How does a small binder grip a helical surface where greasy side chains sit among charged and polar ones? It has to cover the exposed hydrocarbon while paying for the water it strips from everything else. That is the problem posed by this site on a TPR repeat-containing protein from Nitratireductor pacificus, and the binder here is a nanobody.

Target sequence: MMHEELKPTEQAAFDRANRGIELGVDAKHAQSLEEWRAATEIVGSGDVREDLAQWVKSGYGAALYDTGAYAEAIEIALETLQWSEAQRSVLSLLTVARSQLALGYTDAAKPYLQKIHERIGADIYEQFEDDKHATIRSAL

Starting nanobody: EVQLVESGGGLVQTGDSLRLSCAASGSLFVFLFDAWFRQAPGKQRELVARVLFDDFGDYADFAKVRFTISRDTAKQTVYLQMSSLRPEDTAVYYCAVNGNLDQYWGQGTQVTVSS

Computed backbone of the complex, before any changes:
Amino acid sequence: MMHEELKPTEQAAFDRANRGIELGVDAKHAQSLEEWRAATEIVGSGDVREDLAQWVKSGYGAALYDTGAYAEAIEIALETLQWSEAQRSVLSLLTVARSQLALGYTDAAKPYLQKIHERIGADIYEQFEDDKHATIRSAL
Amino acid sequence: EVQLVESGGGLVQTGDSLRLSCAASGSLFVFLFDAWFRQAPGKQRELVARVLFDDFGDYADFAKVRFTISRDTAKQTVYLQMSSLRPEDTAVYYCAVNGNLDQYWGQGTQVTVSS
């Protein structure tokens, strides 16, 4: 069975995003963000598959959060929210909610926390630091 | 906590087909990709295939023609369809998922391909 192949620009973005994933798993968040940023620039400048572009941007938003760039993380994650939910992923929702809580925007985070809870139930608490748990309970 | 359970392994003949399944228990998680890896005795674990977005798969060279990875998100299940199996495909096959917090592994399922 022959499988679809990425164009050279798409392959370059994919390779950078994969490096970003590996670095993020190793908690090298600044280096991870550099790879995700490069991947995002590639998909933004070229004629690439829309699903690849959305996937790259959703990972970039999470990488921005990991480095403390909360406002930018929110902007990026809102752009990928619909696509992320269509993939049955809570990634973009988590990026928005985590970043809003980090900025102290508890009221703004509430609808996103409720959506996450609808999807994953009590496992939501594993996705946030302990000092956020009381706030999450109040919002739910 | 996410737990991954592989199934579908077994003893088969050269040329046979086999479908491996990996089911996630627990709630939906944040997943960037789902993957299958394999490890033959005395060898390092190697990637077989990843599914990234929609049904797009990234395959190791040995798998590009003979194997297909797919995902059923409603069932929280990822599959590896293997065809034209060869003795060198004998290995323990592991599924893995990468969330934004960690990488999760199953316990593995043995595939043995006899001559």

Every structure and outcome below comes from computation, and none has been checked at the bench. Residues are numbered sequentially along each chain, without an antibody numbering scheme. Each design makes one edit to the current lead, initially the starting nanobody, and is compared with it.

What does Leu32→Tyr do in CDR1?

Prediction: The design is more likely to bind, by the model, and becomes the current lead. Leucine rests against the target's Ile21 and Leu91, with a backbone hydrogen bond to Trp55. Tyrosine keeps all of this and also reaches the target's Trp36 and Gly59, suggesting that the ring fills space leucine leaves empty.

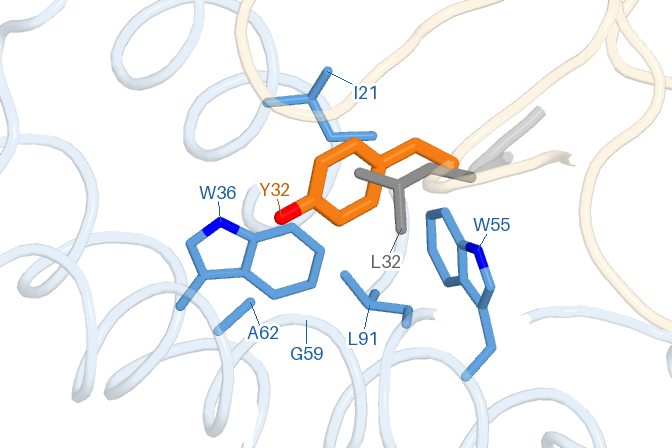
Leu32→Tyr near the target's Ile21, Trp36, Trp55, Gly59 and Leu91, with the old side chain gray, the new one orange and target residues blue. In every panel, a dashed line is a polar contact in that particular model; the discussion ignores those that don't recur across predictions.

How does Phe56→Ile fare in CDR2?

Prediction: The edit is expected to hurt. Phenylalanine lies against the target's Leu6 and Phe14. The isoleucine variant cannot be placed reliably, so any need for a flat ring here is only an inference.

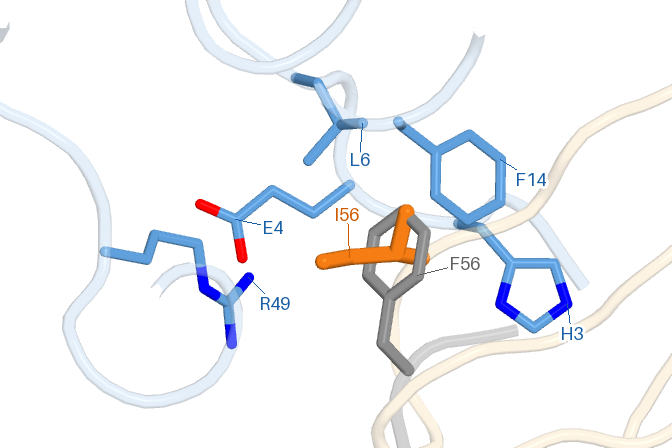
Phe56→Ile beside the target's Glu4, Leu6 and Phe14.

What about Leu52→Asn, in the same loop?

Prediction: The calculation strongly disfavors it. Leucine nestles against the target's Phe14 and Trp55. Asparagine yields no trustworthy pose, but a polar amide is plausibly a poor partner for these aromatic rings.

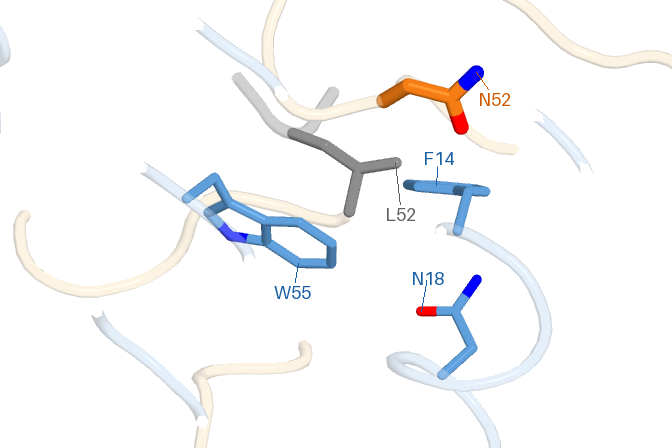
Leu52→Asn with the target's Phe14, Asn18 and Trp55.

What happens with Leu101→Asn in CDR3?

Prediction: Predicted affinity is much higher, and this design takes over as the current lead. Leucine has no consistent partner in the preceding lead, whereas asparagine sits against the target's Gly24 and hydrogen bonds to Asp66. Trading idle hydrocarbon for a well-placed donor probably helps. Other contacts shift too, including a new salt bridge from binder Asp55 to target Arg49.

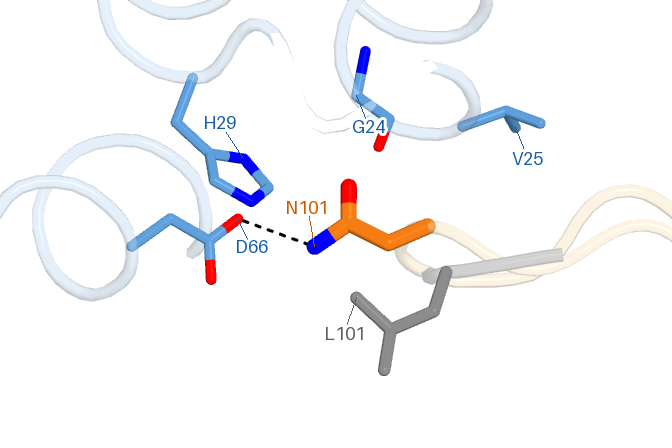
Leu101→Asn near the target's Gly24, Val25, His29 and Asp66, with the earlier binder overlaid on the new pose.

What follows from Leu52→Ser?

Prediction: This design is far less likely to bind, by the model. Serine gives up leucine's contacts with the target's Phe14 and Trp55 and finds no stable replacement, while the salt bridge to Arg49 disappears. Together with the asparagine result, this suggests that position 52 needs nonpolar bulk.

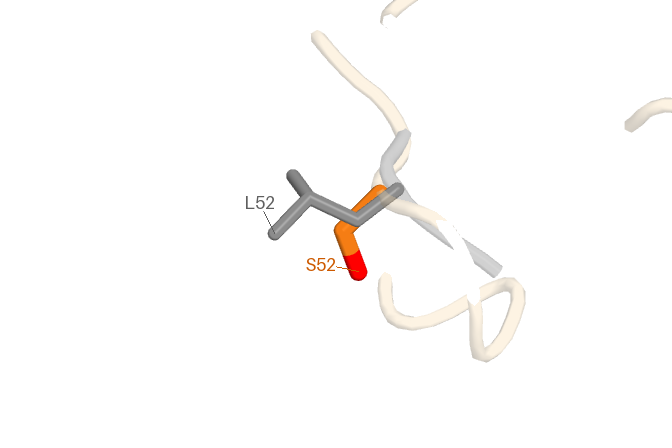
Leu52→Ser, with the earlier binder overlaid on the new pose and no target residue near enough to draw.

And Tyr59→Asn, toward the end of CDR2?

Prediction: A large drop in affinity is predicted. Tyrosine leans on His3, in the target's N-terminal loop, while asparagine makes no lasting contact. Binder Lys64 also loses its backbone hydrogen bond to that histidine, so the ring may help hold this end of the target in place.

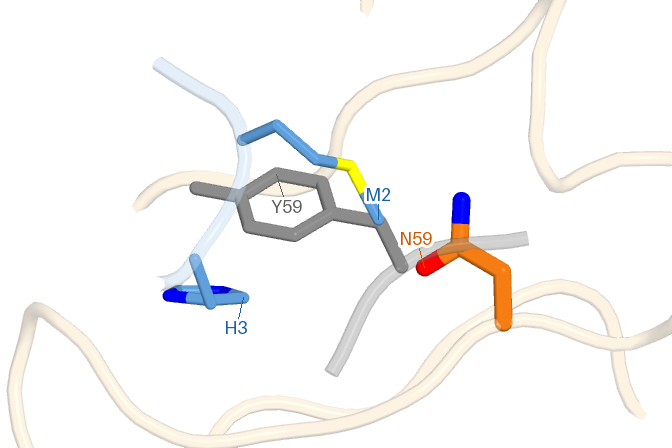
Tyr59→Asn next to the target's Met2 and His3.

Where does Val30→Gln take CDR1?

Prediction: The edit is expected to hurt badly. Valine touches the target's Leu91, and glutamine exchanges that for a backbone hydrogen bond to Ser89. Neighboring binder Phe29 loses its backbone bonds to the target's Ser89 and Val90. A longer, polar side chain seems to unsettle the loop's fit against this hydrophobic patch.

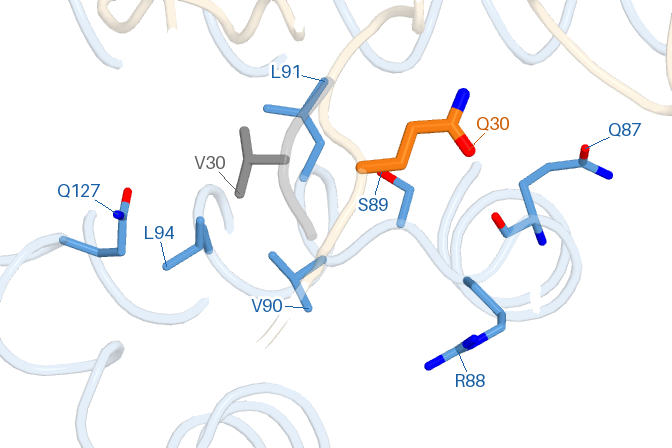
Val30→Gln among the target's Ser89, Val90, Leu91 and Leu94.

What is the effect of Asn98→Val in CDR3?

Prediction: The calculation favors it, and it joins Tyr32 and Asn101 in the current lead. Asparagine lies against the target's Ile21, which valine only grazes. Elsewhere, binder Phe53 gains contact with target Phe14, but the Arg49 salt bridge goes and binder Asp54 moves close to target Asp51. These contacts do not clearly explain the gain.

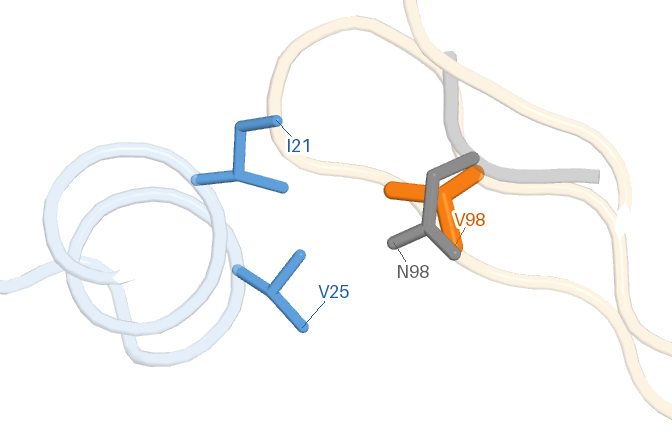
Asn98→Val near the target's Ile21 and Val25.

How does the model treat Phe53→Ser in CDR2?

Prediction: Binding becomes much less likely, by its estimate. Phenylalanine sits among the target's Phe14, Asp51, Leu52, Trp55 and Trp83. The serine variant has no dependable pose, and so small a side chain would presumably leave this largely hydrophobic pocket unfilled.

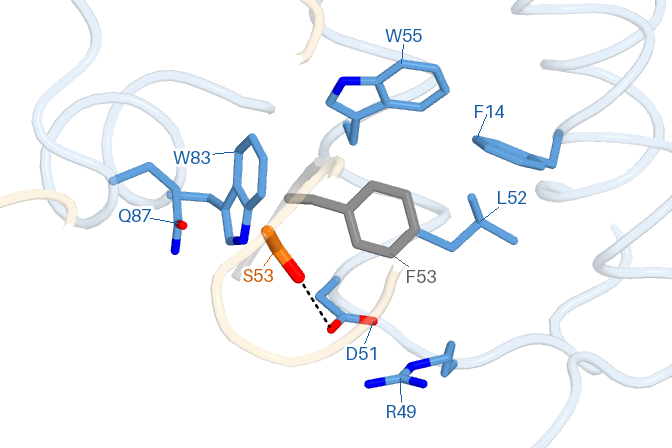
Phe53→Ser with the target's Phe14, Asp51, Leu52, Trp55 and Trp83.

What about Asp54→Ile, one position along?

Prediction: Predicted affinity is lower. Aspartate sits against the target's like-charged Asp51 and makes a backbone hydrogen bond to Gln87. Isoleucine removes the charge and touches the target's Asp51, Leu52 and Trp83, but the hydrogen bond is lost, as is binder Phe53's contact with target Phe14. Relieving an apparent repulsion may not be worth disturbing the loop.

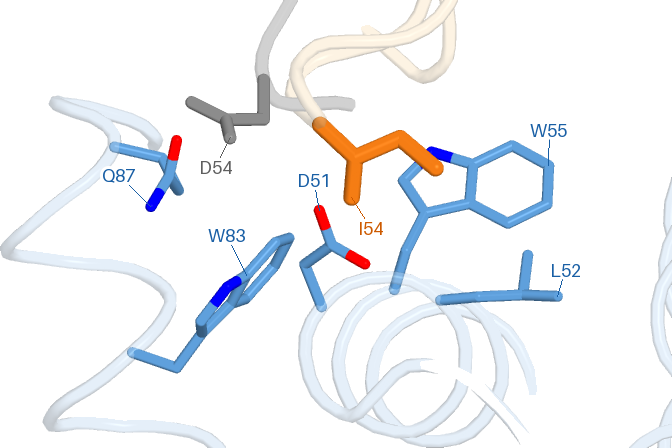
Asp54→Ile near the target's Asp51, Leu52, Trp83 and Gln87.

What comes of Phe29→Tyr in CDR1?

Prediction: Expected affinity is essentially unchanged, and the current lead stays. Phenylalanine rests on the target's Ile120 and Asp123. Tyrosine keeps Ile120, leaves Asp123, and adds contact with Val90 and backbone hydrogen bonds to Ser89 and Val90. The exchange appears to be an even one.

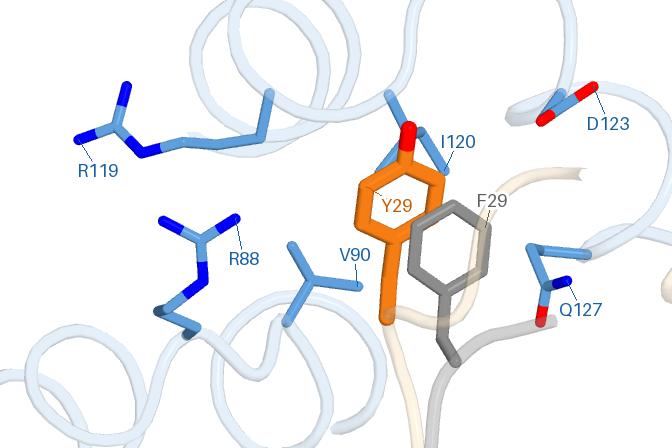
Phe29→Tyr beside the target's Val90, Ile120 and Asp123.

How does Asp54→Tyr compare with the current lead?

Prediction: It is heavily disfavored by the calculation. Tyrosine preserves the backbone hydrogen bond to the target's Gln87 and lies against Asp51, Trp83 and Gln87, although binder Phe29 slips off target Asp123. Losing the Gln87 bond therefore cannot explain both results at position 54. Bulk may be the shared problem, but the contacts leave this unsettled.

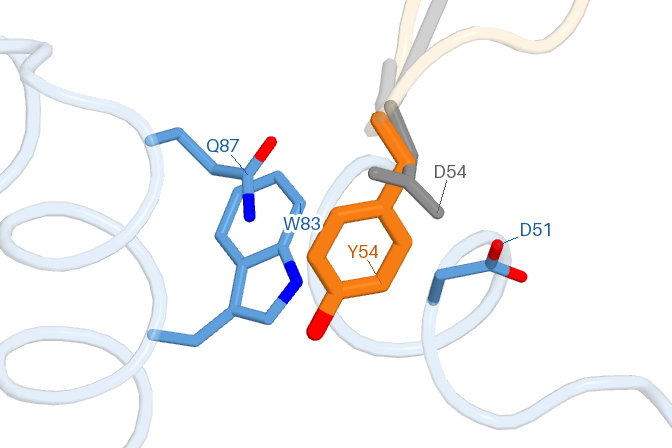
Asp54→Tyr with the target's Asp51, Trp83 and Gln87.

What does Phe56→Ile do now that the lead carries Val98 and Asn101?

Prediction: Modelled affinity falls sharply. Phenylalanine here covers the target's Glu4 and Leu6, while isoleucine touches Leu6, Phe14 and Arg49. The Arg49 salt bridge returns, but binder Tyr32 stops packing against target Trp55, and binder Phe53 parts from target Phe14. Both backgrounds favor the ring, perhaps because its shape lets the surrounding interface seat better.

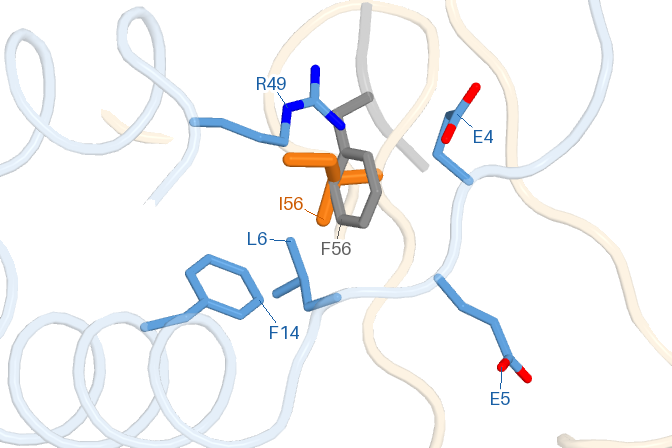
Phe56→Ile among the target's Glu4, Leu6, Phe14 and Arg49.

What happens with Gln103→Arg in CDR3?

Prediction: The design is less likely to bind, by the model. Glutamine rests on the target's Val25, whereas arginine forms a salt bridge with Glu22. Meanwhile binder Ser27 loses its hydrogen bond to target Asp123, and binder Phe53 its contact with target Phe14. Water competes for charged groups, so the new ion pair may not repay these losses.

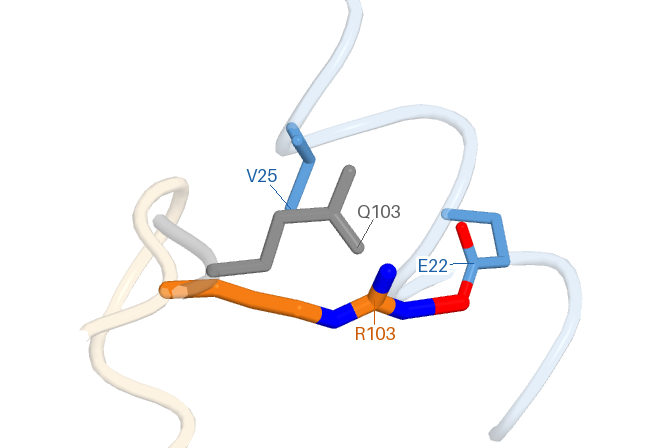
Gln103→Arg near the target's Glu22 and Val25.

How about Phe33→Leu in CDR1?

Prediction: A substantial loss of affinity is expected. Phenylalanine presses against the target's Ile21, but leucine merely brushes Ile21 and Asn18. Binder Asp54 also loses its backbone bond to target Gln87. Leucine is hydrophobic too, so reach or shape is probably what it lacks.

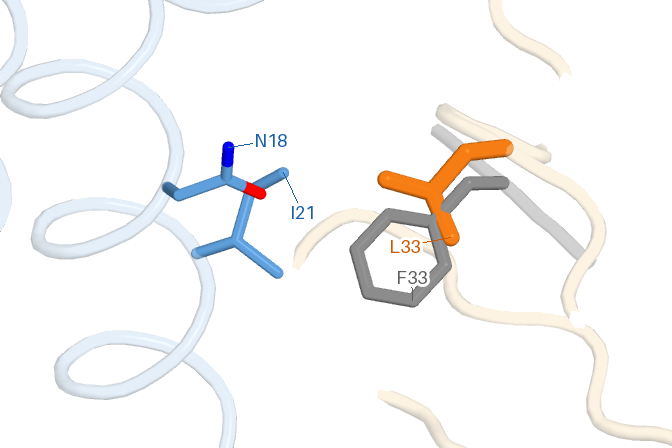
Phe33→Leu beside the target's Asn18 and Ile21.

What is the outcome of Phe53→Lys?

Prediction: The calculation comes down firmly against it. Lysine might in principle pair with the target's Asp51, but no reliable pose emerges. As with serine, the likely cost is removing the ring from the pocket lined by the target's Phe14, Leu52, Trp55 and Trp83.

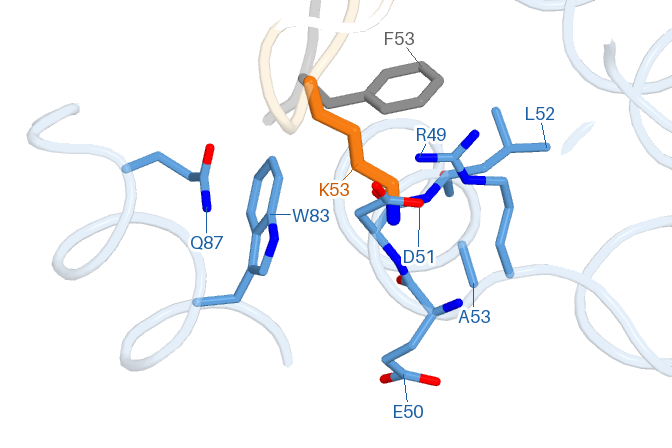
Phe53→Lys overlaid on the earlier design's pose, near the target's Asp51, Leu52 and Trp83.

And what does Phe33→Met do?

Prediction: This edit is expected to hurt. Methionine gives up phenylalanine's contact with the target's Ile21 and only skims Asn18. It costs less than leucine, but neither aliphatic side chain reproduces the ring's fit.

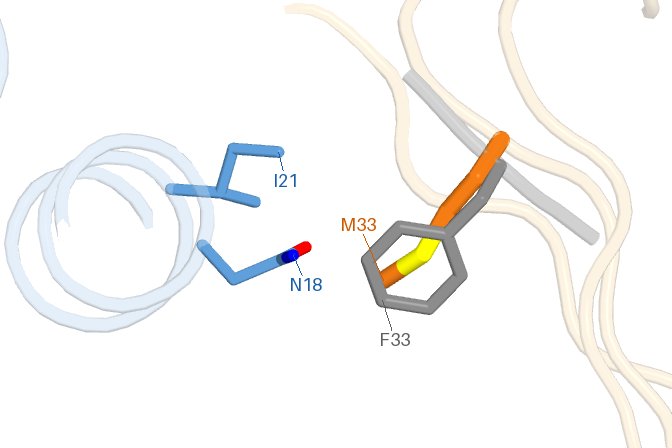
Phe33→Met with the target's Asn18 and Ile21.

The best design overall carries Leu32→Tyr/Asn98→Val/Leu101→Asn. The model places its interface with confidence and finds it far more likely to bind than the starting nanobody.

Final nanobody: EVQLVESGGGLVQTGDSLRLSCAASGSLFVFYFDAWFRQAPGKQRELVARVLFDDFGDYADFAKVRFTISRDTAKQTVYLQMSSLRPEDTAVYYCAVVGNNDQYWGQGTQVTVSS

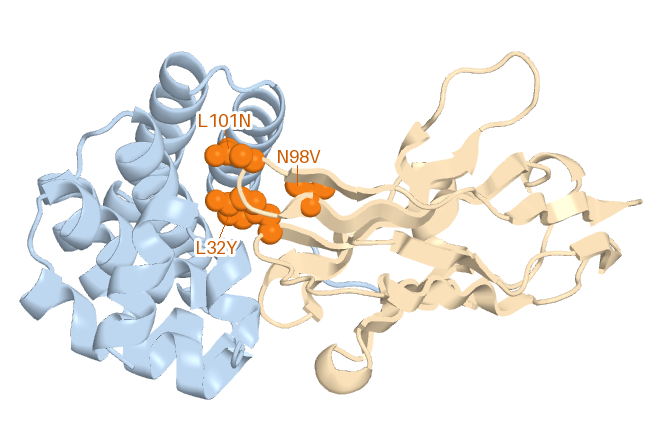
The whole final complex, with the target pale blue, the binder pale orange and the side chains that differ from the start as orange spheres.

For this target, the predictions favor a hydrophobic, largely aromatic core. In CDR2, binder Leu52 and Phe53 cover the target's Phe14 and Trp55, with Phe53 extending to Trp83. In CDR1, binder Tyr32 reaches the target's Trp36 and Gly59, and Phe33 covers Ile21. The rings of binder Phe56 and Tyr59 meet the target's N-terminal loop, while position 29 accepts phenylalanine or tyrosine. In CDR3, the model prefers a polar asparagine at 101, facing target Asp66, and valine at 98 for less obvious reasons.

The predictions argue against small or polar replacements at binder positions 52, 53 and 59, a long polar side chain in place of Val30, and aliphatic stand-ins for the rings at 33 and 56. They also favor keeping Asp54 over bulkier side chains despite the nearby like charge, and keeping Gln103 even though arginine offers a salt bridge.